Editing an antibody against a putative GIY-YIG endonuclease

The surface covered by this antibody Fv lay across strands, helices and loops of a putative GIY-YIG superfamily endonuclease from Flavobacteriaceae. It included a strand with exposed backbone, a helix carrying lysine and leucine, and an acidic helix near the C-terminus. All structures and binding effects described here came from calculation, not experiment.

Target sequence: MDYYVYIIYSESKDTYYKGITNNSKRRLYEHNSKSNSGYTKSGKPWVETLVIKKPNKDKAYLLEKKLKNLNRKRLEDFIEK

Starting antibody: VH: QVQLVQSGAEVKKPGSSVKVSCKASGGTDSNFFISWVRQAPGQGLEYLGYIYPENGYTNYNEKFKGRVTITADKSTSTAYMELSSLRSEDTAVYYCARSSAFGVSSRFSLDVWGQGTMVTVSS VL: DVVMTQSPLSLPVTLGQPASISCRSSQSVTDSSGYTFLNWFQQRPGQSPRRLIYKASDRDSGVPDRFSGSGSGTDFTLKISRVEAEDVGVYYCMQNKNYLLTFGQGTKLEIK

Computed backbone of the complex, before any changes:
């Protein structure tokens, strides 16, 4: 089952959020929804800056973990590529 | 190979409204912004605002806030810009332009432009 | 607002000679990661603007290599190494560091 690693950007907070999902468009909608009570609530609206397909959840999780350890410059270098 | 095709020229009276369409075709990327820019005859470029069609979020240049409305219809791949309470100084060519939302430096970079729509406001 | 100031506003040039256009921003358009949010557009007579350069120095696909961009922070330059007749038009710089995009006044390039 295909999974996705996604990175979204908040212009209002000037910050990124990293996650995994099996449906990146649905997940982006959830982050931007009025009912969002999670970590990304304060940074709405979010735009999708990178989506990477992985063959399974385990591979997506490994990449997500690496991305969460990057500083801003290295994260942006990764997104730009 | 993304192309933006705009609706035809319009002649309007002061006080009325105009709605210009911008249809996107081609390309494989559905994650983009549509911006609107105008150019009065013999003048430079002036930014009106944008829409992120994926979620409908908009931002407007404060100069036009209250008079400009930008919308999008994902089912037809068409964005719209409506300018109300028209004055003679609103006479301009109105362009739509696209920017990919992917990446860092591409945000709002206006890499594809429509052909422009002349709007003439005269009594 | 980030104010973009171009010079010269009028640029008569002899065919085959170089041309140079300056753009200065009122604030840095280079972020802390070193990304520069500066674009150059060409508008030929009667046509829509066309992006030539993004990231201050990267040419768009199909743009001849006689066009080059340089600069960072607040000072930017567009150069044309050998002007051709097809280069006639108005050139604009634009910053995209934030959503409120701002353009320079334009530089009209003409063959003298």
């Amino acid at each position: 089952m295909d999974y996705y690693v996604y990175i979204i950007y908040s212009e209002s907070k000037d910050t990124y959020y990293k996650g995994i999902t099996n449906n990146s468009k649905r997940r982006l909608y959830e982050h931007n929804s009025k009912s969002n009570s999670g970590y990304t609530k304060s940074g709405k609206p979010w735009v999708e800056t990178l989506v990477i397909k992985k063959p399974n959840k385990d591979k997506a999780y490994l990449l997500e973990k690496k991305l969460k350890n990057l500083n801003r410059k290295r994260l942006e270098d990764f997104i730009e590529k | 190979q993304v192309q933006l095709v705009q609706s035809g020229a319009e002649v309007k009276k002061p006080g009325s409204s105009v709605k210009v369409s911008c249809k996107a075709s081609g390309g494989t990327d559905s994650n983009f912004f549509i911006s609107w820019v105008r150019q009065a005859p013999g003048q430079g470029l002036e930014y009106l605002g944008y829409i992120y069609p994926e979620n409908g979020y908009t931002n407007y240049n404060e100069k036009f806030k209250g008079r400009v409305t930008i919308t999008a219809d994902k089912s037809t791949s068409t964005a719209y810009m409506e300018l109300s309470s028209l004055r003679s100084e609103d006479t301009a060519v109105y362009y739509c332009a696209r920017s990919s939302a992917f990446g860092v430096s591409s945000r709002f970079s206006l890499d594809v432009w429509g052909q422009g729509t002349m709007v003439t406001v005269s009594s | 607002d980030v104010v973009m100031t171009q010079s010269p506003l009028s640029l008569p040039v002899t065919l085959g000679q170089p041309a140079s256009i300056s753009c200065r921003s009122s604030q840095s358009v280079t972020d802390s990661s070193g990304y520069t949010f500066l674009n150059w557009f060409q508008q030929r007579p009667g046509q829509s603007p066309r992006r030539l350069i993004y990231k201050a120095s990267d040419r768009d696909s199909g743009v001849p290599d006689r066009f080059s961009g340089s600069g960072s922070g607040t000072d930017f330059t567009l150069k044309i190494s050998r002007v051709e007749a097809e280069d006639v038009g108005v050139y604009y710089c634009m910053q995209n560091k934030n959503y409120l995009l701002t353009f320079g006044q334009g530089t009209k390039l003409e063959i003298k």

Residues were numbered sequentially along each chain, not by an antibody convention. At the start, the heavy-chain loops covered the target from Pro45 to Leu50, and the third of them, CDR-H3, also reached target Tyr9, Tyr16 and the acidic helix. The light chain met that helix between Lys73 and Glu80 and also touched target Glu11. Each variant was made from the running best, and its edits were kept only if it outranked that design.

Variant 1 combined heavy-chain N55Y with light-chain Y35P, and computed binding went down. Heavy-chain Asn55 had only grazed the target, whereas tyrosine lay against target Tyr29 and Asn32 and hydrogen-bonded to the Asn32 backbone. Light-chain Tyr35, however, had hydrogen-bonded to target Asp77 and the helix backbone, and proline merely rested on target Glu76. Heavy-chain Tyr52 also lost its bond to the target Glu48 backbone. The losses apparently outweighed the gain.

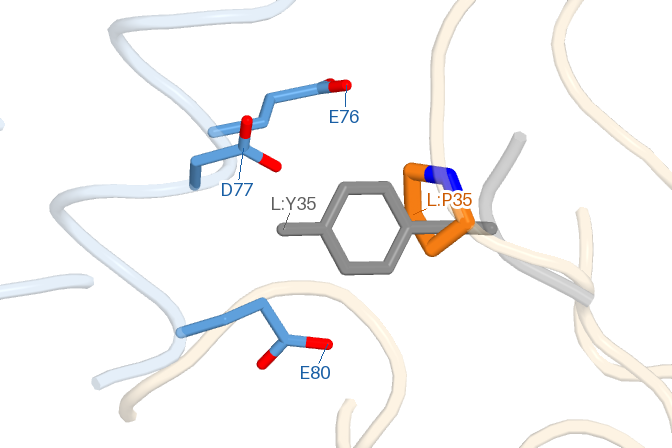
Light-chain Y35P is shown beside target Glu76, Asp77 and Glu80, with the old side chain gray, the new one orange and target residues blue. These views use one predicted model apiece and draw its polar contacts as dashes; some don't hold up in repeat predictions, and the text doesn't count them.

Variant 2, with heavy-chain S30D and light-chain D31N, was favored by the calculation. Heavy-chain Ser30 had scarcely reached target Lys25, and aspartate formed a salt bridge with it. Light-chain Asp31 had held a negative charge near target Glu76, and the similarly sized but neutral asparagine donated a hydrogen bond instead. Both edits plausibly improved the charge match, though their shares were not separated. This became the running best.

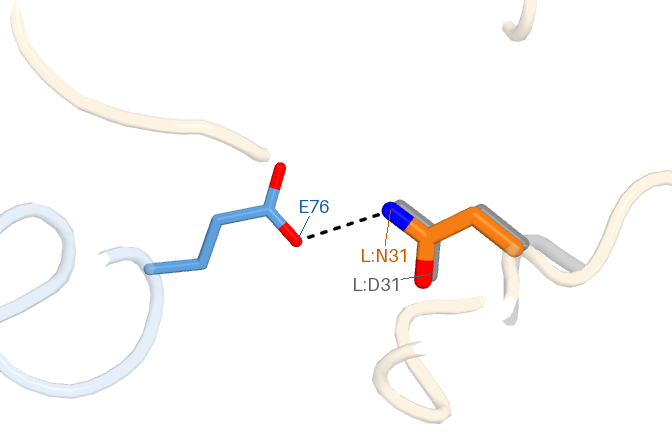
Light-chain D31N is shown beside target Glu76.

In variant 3, heavy-chain E54A, A101H and R107I made the modelled interaction much weaker. Alanine removed the salt bridge from heavy-chain Glu54 to target Lys25, and histidine found no steady partner. Heavy-chain Arg107 had lain against target Tyr9 and hydrogen-bonded to target Tyr16, while the shorter, nonpolar isoleucine touched target Val47 instead. Heavy-chain hydrogen bonds to target Glu11 and the Glu48 backbone also vanished, suggesting a wider disturbance.

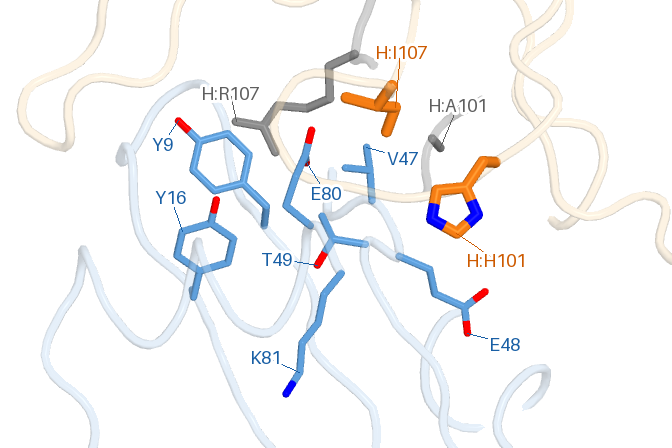
Heavy-chain R107I and A101H appear with target Tyr9, Tyr16, Val47 to Thr49, Glu80 and Lys81.

Variant 4 carried heavy-chain E54D, S105N and R107Y and was far inferior by the score. The original residues had bonded to target Lys25, Glu80 and Tyr16, respectively. The antibody could not be placed reliably on the target, so there were no new contacts to explain the result.

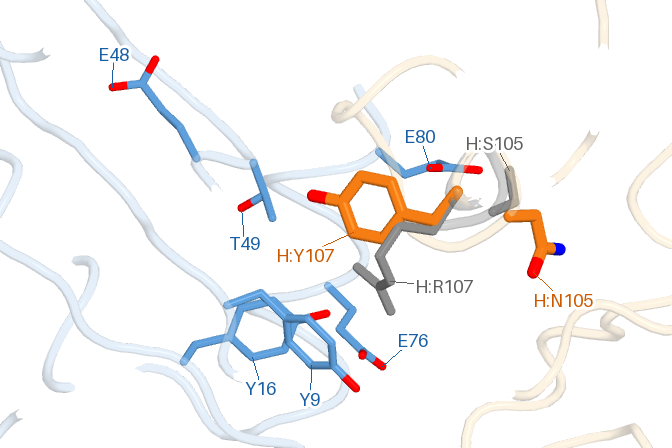
Heavy-chain R107Y and S105N are laid onto the running best's pose near target Tyr9, Tyr16, Glu76 and Glu80.

Heavy-chain Y50F, N59D and G103N, in variant 5, were predicted to be severely damaging. Phenylalanine lacked the hydroxyl with which heavy-chain Tyr50 had bonded to target Glu11, and aspartate lost the asparagine's faint contact there. Heavy-chain Gly103 had made a backbone-to-backbone hydrogen bond with target Thr49, but its replacement lay against target Glu80 instead. Glycine, having no side chain, may have allowed the close approach that this pairing required.

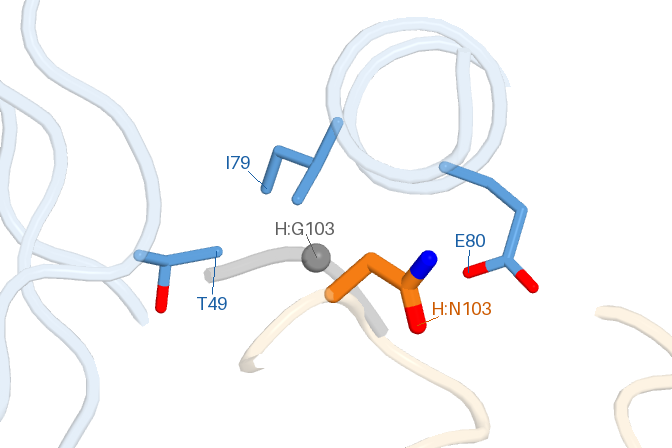
Heavy-chain G103N is shown with target Thr49, Ile79 and Glu80.

With heavy-chain F33N, Y52W and G103Y in variant 6, computed binding went down sharply. Asparagine gave up the phenylalanine's contact with target Val47. Tryptophan still touched Val47 but lacked the old bond to the target Glu48 backbone. Tyrosine in place of glycine traded the pairing with target Thr49 for contact with Glu80, and heavy-chain Phe102 lost its hold on the strand. New bonds to target Thr49 from heavy-chain Ala101 and Arg107 evidently did not compensate.

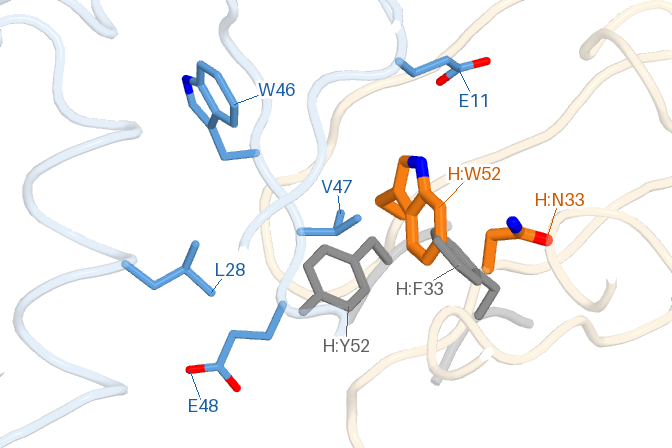
Heavy-chain Y52W and F33N appear with target Glu11, Leu28 and Trp46 to Glu48.

Variant 7 joined heavy-chain F102G and F108L to light-chain Y35N and was predicted to be tolerated, ranking about level with the running best. Glycine gave up the ring's packing against target Thr49 and Leu50, and leucine lost touch with target Glu11. Asparagine replaced the tyrosine's broad contact along the acidic helix with a hydrogen bond to target Glu76. The contacts did not explain why so much loss cost so little. The edits were not kept.

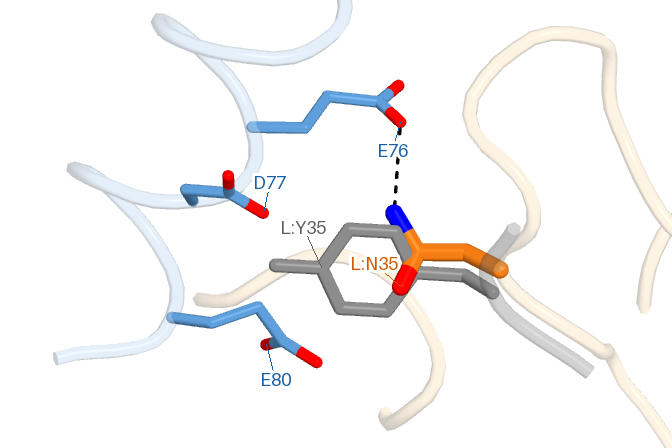
Light-chain Y35N is shown beside target Glu76, Asp77 and Glu80.

Variant 8, with heavy-chain F102L and V104I and light-chain Y99E, was disfavored by the calculation. Leucine kept contact with target Thr49 but not Leu50, while isoleucine added packing against target Tyr16 and Glu80. The new light-chain Glu99 lost a backbone hydrogen bond to target Glu11 and put a like charge beside it. That repulsion may have contributed, along with the loss of heavy-chain hydrogen bonds to target Glu11 and Tyr16.

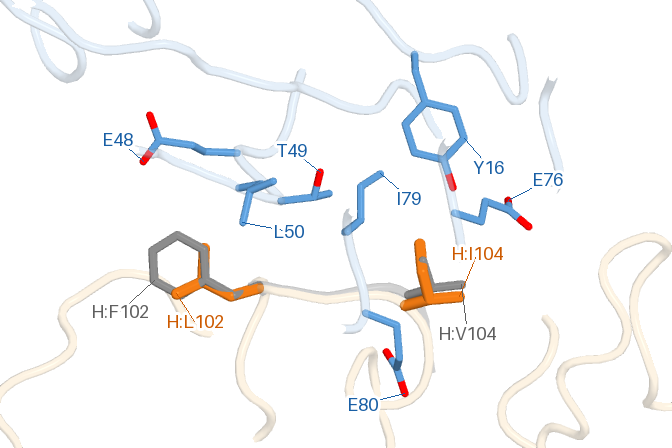
Heavy-chain V104I and F102L appear with target Tyr16, Glu48 to Leu50, Glu76, Ile79 and Glu80.

In variant 9, heavy-chain G103S, R107M and F108Y left the modelled interaction far weaker. Methionine kept the contact with target Tyr9 but not the bond to Tyr16, and the new tyrosine gained a hydrogen bond to target Glu11. Even a residue as small as serine lost the glycine's pairing with target Thr49, bonding to Glu80 instead. Heavy-chain Phe102 also came away from the strand, which suggested that the loop had shifted.

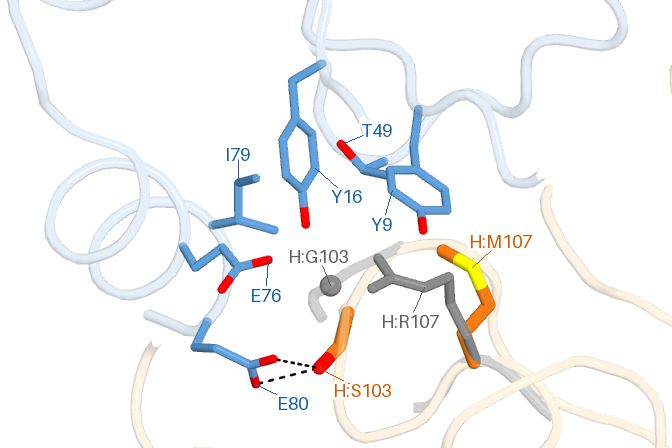
Heavy-chain R107M and G103S are shown with target Tyr9, Tyr16, Thr49 and Glu80.

Variant 10 brought together heavy-chain Y52V and R107M and light-chain S33R, and computed binding fell steeply. In that order, the replaced residues had hydrogen-bonded to the target's Glu48 backbone, Tyr16 and Glu76. The new arginine might have been repelled by target Lys73, which the serine had touched, but without a trustworthy model of the complex this remained a guess.

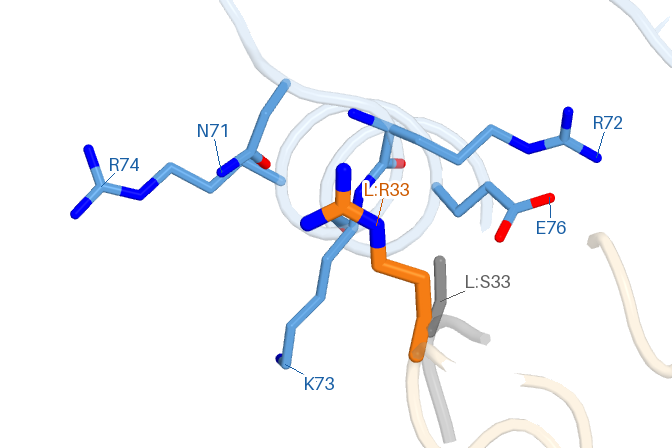
Light-chain S33R is laid onto the running best's pose beside target Asn71 to Arg74 and Glu76.

Heavy-chain R107P and F108L made up variant 11, which the calculation strongly disfavored. The old side chains had contacted target Tyr9, Tyr16 and Glu11, and no dependable arrangement emerged for the new ones. Since F108L had been part of the tolerated variant 7, proline was the likelier cause, perhaps because it both removed the arginine and constrained the loop backbone.

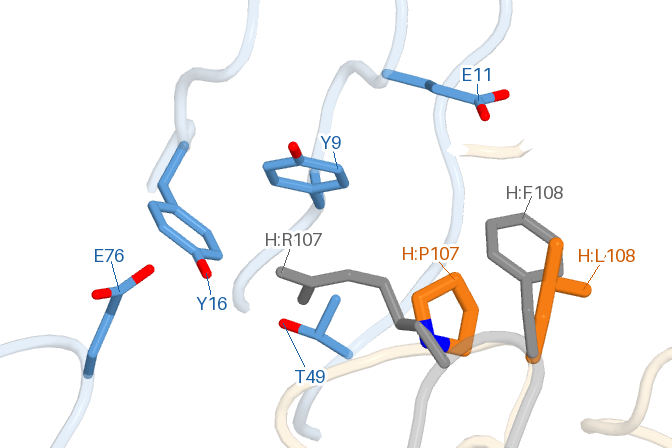
Heavy-chain R107P and F108L are laid onto the running best's pose near target Tyr9, Glu11 and Tyr16.

Variant 12, carrying heavy-chain D30F and Y57W, was inferior by the score. Tryptophan rested on target Pro45 just as tyrosine had, gaining no partner for its extra size. Phenylalanine abolished the aspartate's salt bridge to target Lys25, and heavy-chain Glu54 lost its own bridge to that lysine. This fitted a preference for negative charge there, although heavy-chain contacts with target Glu11 disappeared too.

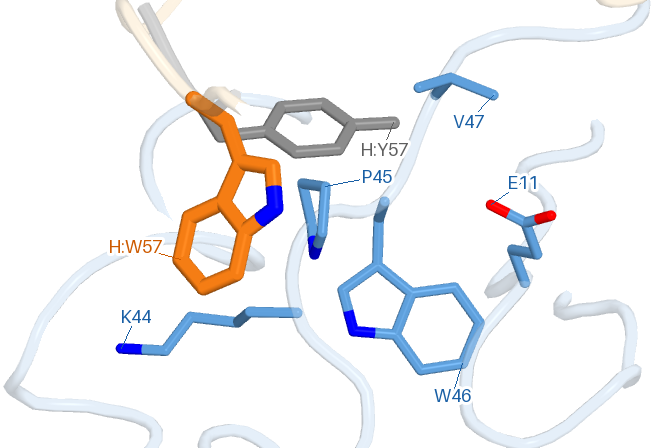
Heavy-chain Y57W is shown with target Glu11 and Lys44 to Val47.

With heavy-chain N55V and F102R and light-chain K97R in variant 13, the modelled interaction got stronger. Where asparagine had only brushed the surface, valine settled against target Leu28 and Asn32, plausibly a better match for the nonpolar leucine. Heavy-chain Arg102 lay along target Thr49 and Leu50 as phenylalanine had, a role open to arginine because of its long hydrocarbon stem. Light-chain position 97 made no steady contact before or after. Although heavy-chain Tyr50 lost its bond to target Glu11, this became the running best.

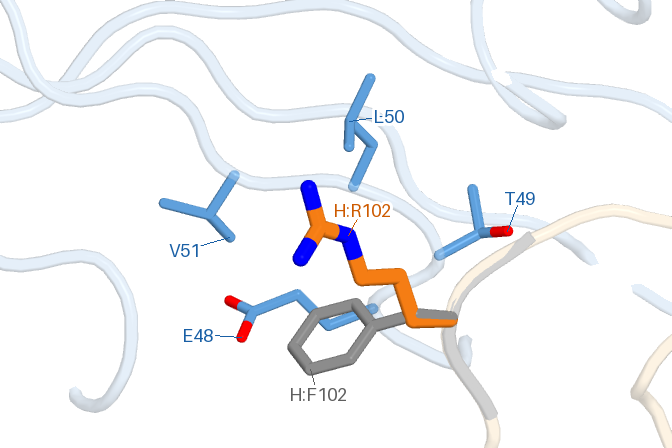
Heavy-chain F102R is shown beside target Glu48 to Val51.

Variant 14 applied the heavy-chain reversals V55N and R102F, and computed binding went down. Asparagine lost the valine's packing against target Leu28 and Asn32, while phenylalanine still covered the strand. Because light-chain Arg97 stayed in place, the comparison showed that the heavy-chain pair had contributed to the predicted gain. The contacts pointed toward valine, but neither edit was tested alone.

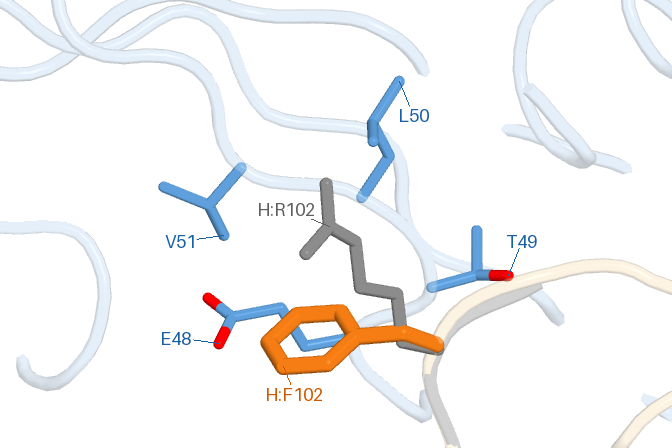
Heavy-chain R102F is shown beside target Glu48 to Val51.

Variant 15, with heavy-chain S105T and F108Y and light-chain N98K, was predicted to be advantageous. Threonine preserved the serine's hydrogen bonding to target Glu80 and, with its extra methyl group, also packed against it. Tyrosine turned the phenylalanine's by now faint contact with target Glu11 into a hydrogen bond, whereas lysine, like asparagine before it, only skimmed Glu11. F108Y had also appeared in the strongly disfavored variant 9, so its companions evidently mattered. All three edits entered the running best.

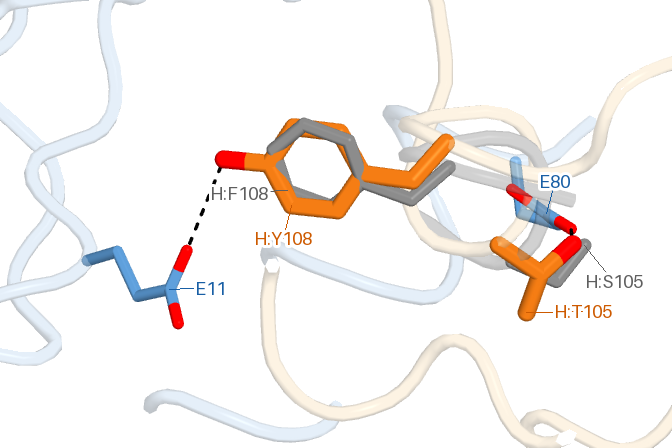
Heavy-chain S105T and F108Y appear with target Glu11 and Glu80.

Heavy-chain F33W and V104W with light-chain K98H made variant 16 far inferior by the score. Heavy-chain Trp33 stayed on target Val47, and histidine had no steady contact. Heavy-chain Trp104 reached target Tyr9 and Tyr16 but gave up the valine's packing against target Ile79 and Glu80. Neighboring heavy-chain Gly103 lost its pairing with target Thr49, suggesting that the bulky ring had displaced the loop.

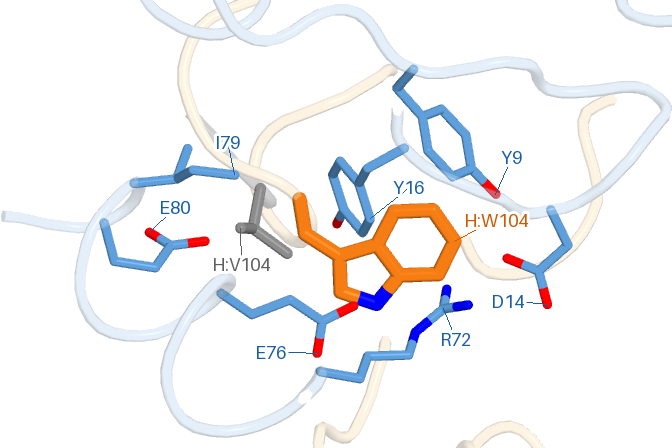
Heavy-chain V104W is shown with target Tyr9, Tyr16, Glu76, Ile79 and Glu80.

Variant 17 combined heavy-chain F33W and G103L with light-chain Y35S and was predicted to be highly damaging. Tryptophan again kept contact with target Val47, while serine hardly reached the acidic helix that tyrosine had covered. Leucine exchanged the glycine's pairing with target Thr49 for packing against Ile79 and Glu80, and heavy-chain Val104 lost contact with target Glu76 and Ile79. The added side chain seemed to have taken part of its neighbor's place.

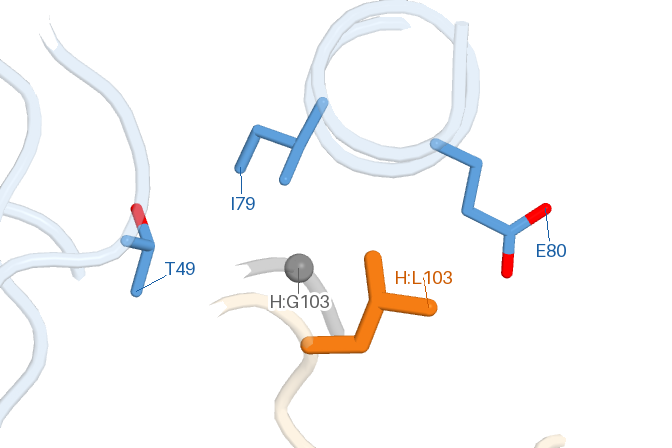
Heavy-chain G103L is shown with target Thr49, Ile79 and Glu80.

In variant 18, heavy-chain Y57V and R107F and light-chain K55N sent computed binding far down. Valine still touched target Pro45, and phenylalanine extended the arginine's contact with target Tyr9 to Val47 and Thr49. Target Glu80, however, lost its salt bridge to light-chain Lys55 and its side-chain contacts with heavy-chain Thr105. Extra packing and a new bridge from light-chain Arg97 to target Asp14 apparently could not make up for the changes.

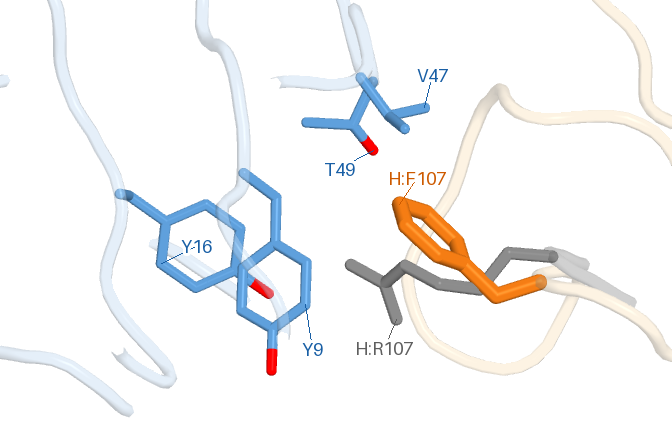
Heavy-chain R107F appears with target Tyr9, Tyr16, Val47 and Thr49.

Variant 15 was the best design overall, with computed binding far above the start and a confidently predicted interface. It carried heavy-chain S30D, N55V, F102R, S105T and F108Y, and light-chain D31N, K97R and N98K.

Final antibody: VH: QVQLVQSGAEVKKPGSSVKVSCKASGGTDDNFFISWVRQAPGQGLEYLGYIYPEVGYTNYNEKFKGRVTITADKSTSTAYMELSSLRSEDTAVYYCARSSARGVTSRYSLDVWGQGTMVTVSS VL: DVVMTQSPLSLPVTLGQPASISCRSSQSVTNSSGYTFLNWFQQRPGQSPRRLIYKASDRDSGVPDRFSGSGSGTDFTLKISRVEAEDVGVYYCMQNRKYLLTFGQGTKLEIK

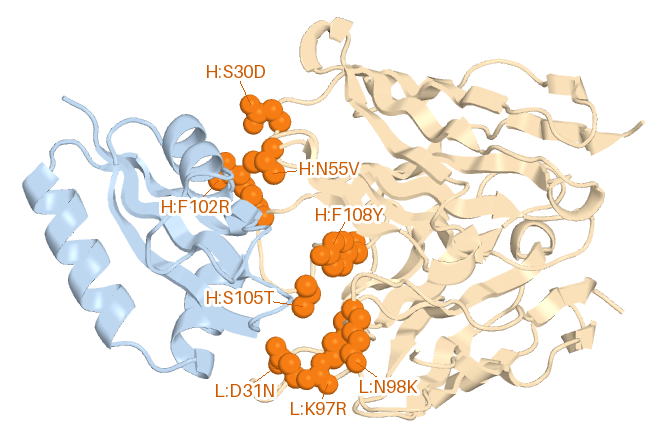
The whole final complex is shown with the target pale blue, the antibody pale orange and the side chains that differ from the start as orange spheres.

The predictions favored a binder that held the target strand by its backbone, with heavy-chain Gly103 paired to target Thr49 and heavy-chain Asn31 and Tyr52 bonded to target Glu48. Around these bonds, the rings of heavy-chain Phe33, Tyr52 and Tyr57 covered target Val47 and Pro45. Compact nonpolar side chains suited the flanking helices, with heavy-chain Val55 on target Leu28 and heavy-chain Val104 on target Ile79.

The favored designs also matched the local charges. They placed heavy-chain Asp30 and Glu54 by target Lys25, and offered target Glu76 and Asp77 neutral hydrogen-bond donors in light-chain Asn31, Ser33 and Tyr35. Target Glu80 was met by heavy-chain Thr105 and light-chain Lys55, and target Glu11 by heavy-chain Tyr108 and the backbone of light-chain Tyr99. Heavy-chain position 102 appeared comparatively permissive.

The predictions argued against acidic side chains beside target Glu11 or Glu76, and against a bulky ring at heavy-chain position 104. Above all, every variant that replaced heavy-chain Gly103, or the heavy-chain Arg107 resting on target Tyr9, was strongly disfavored. Those edits always came with others, but the consistent pattern favored keeping both residues.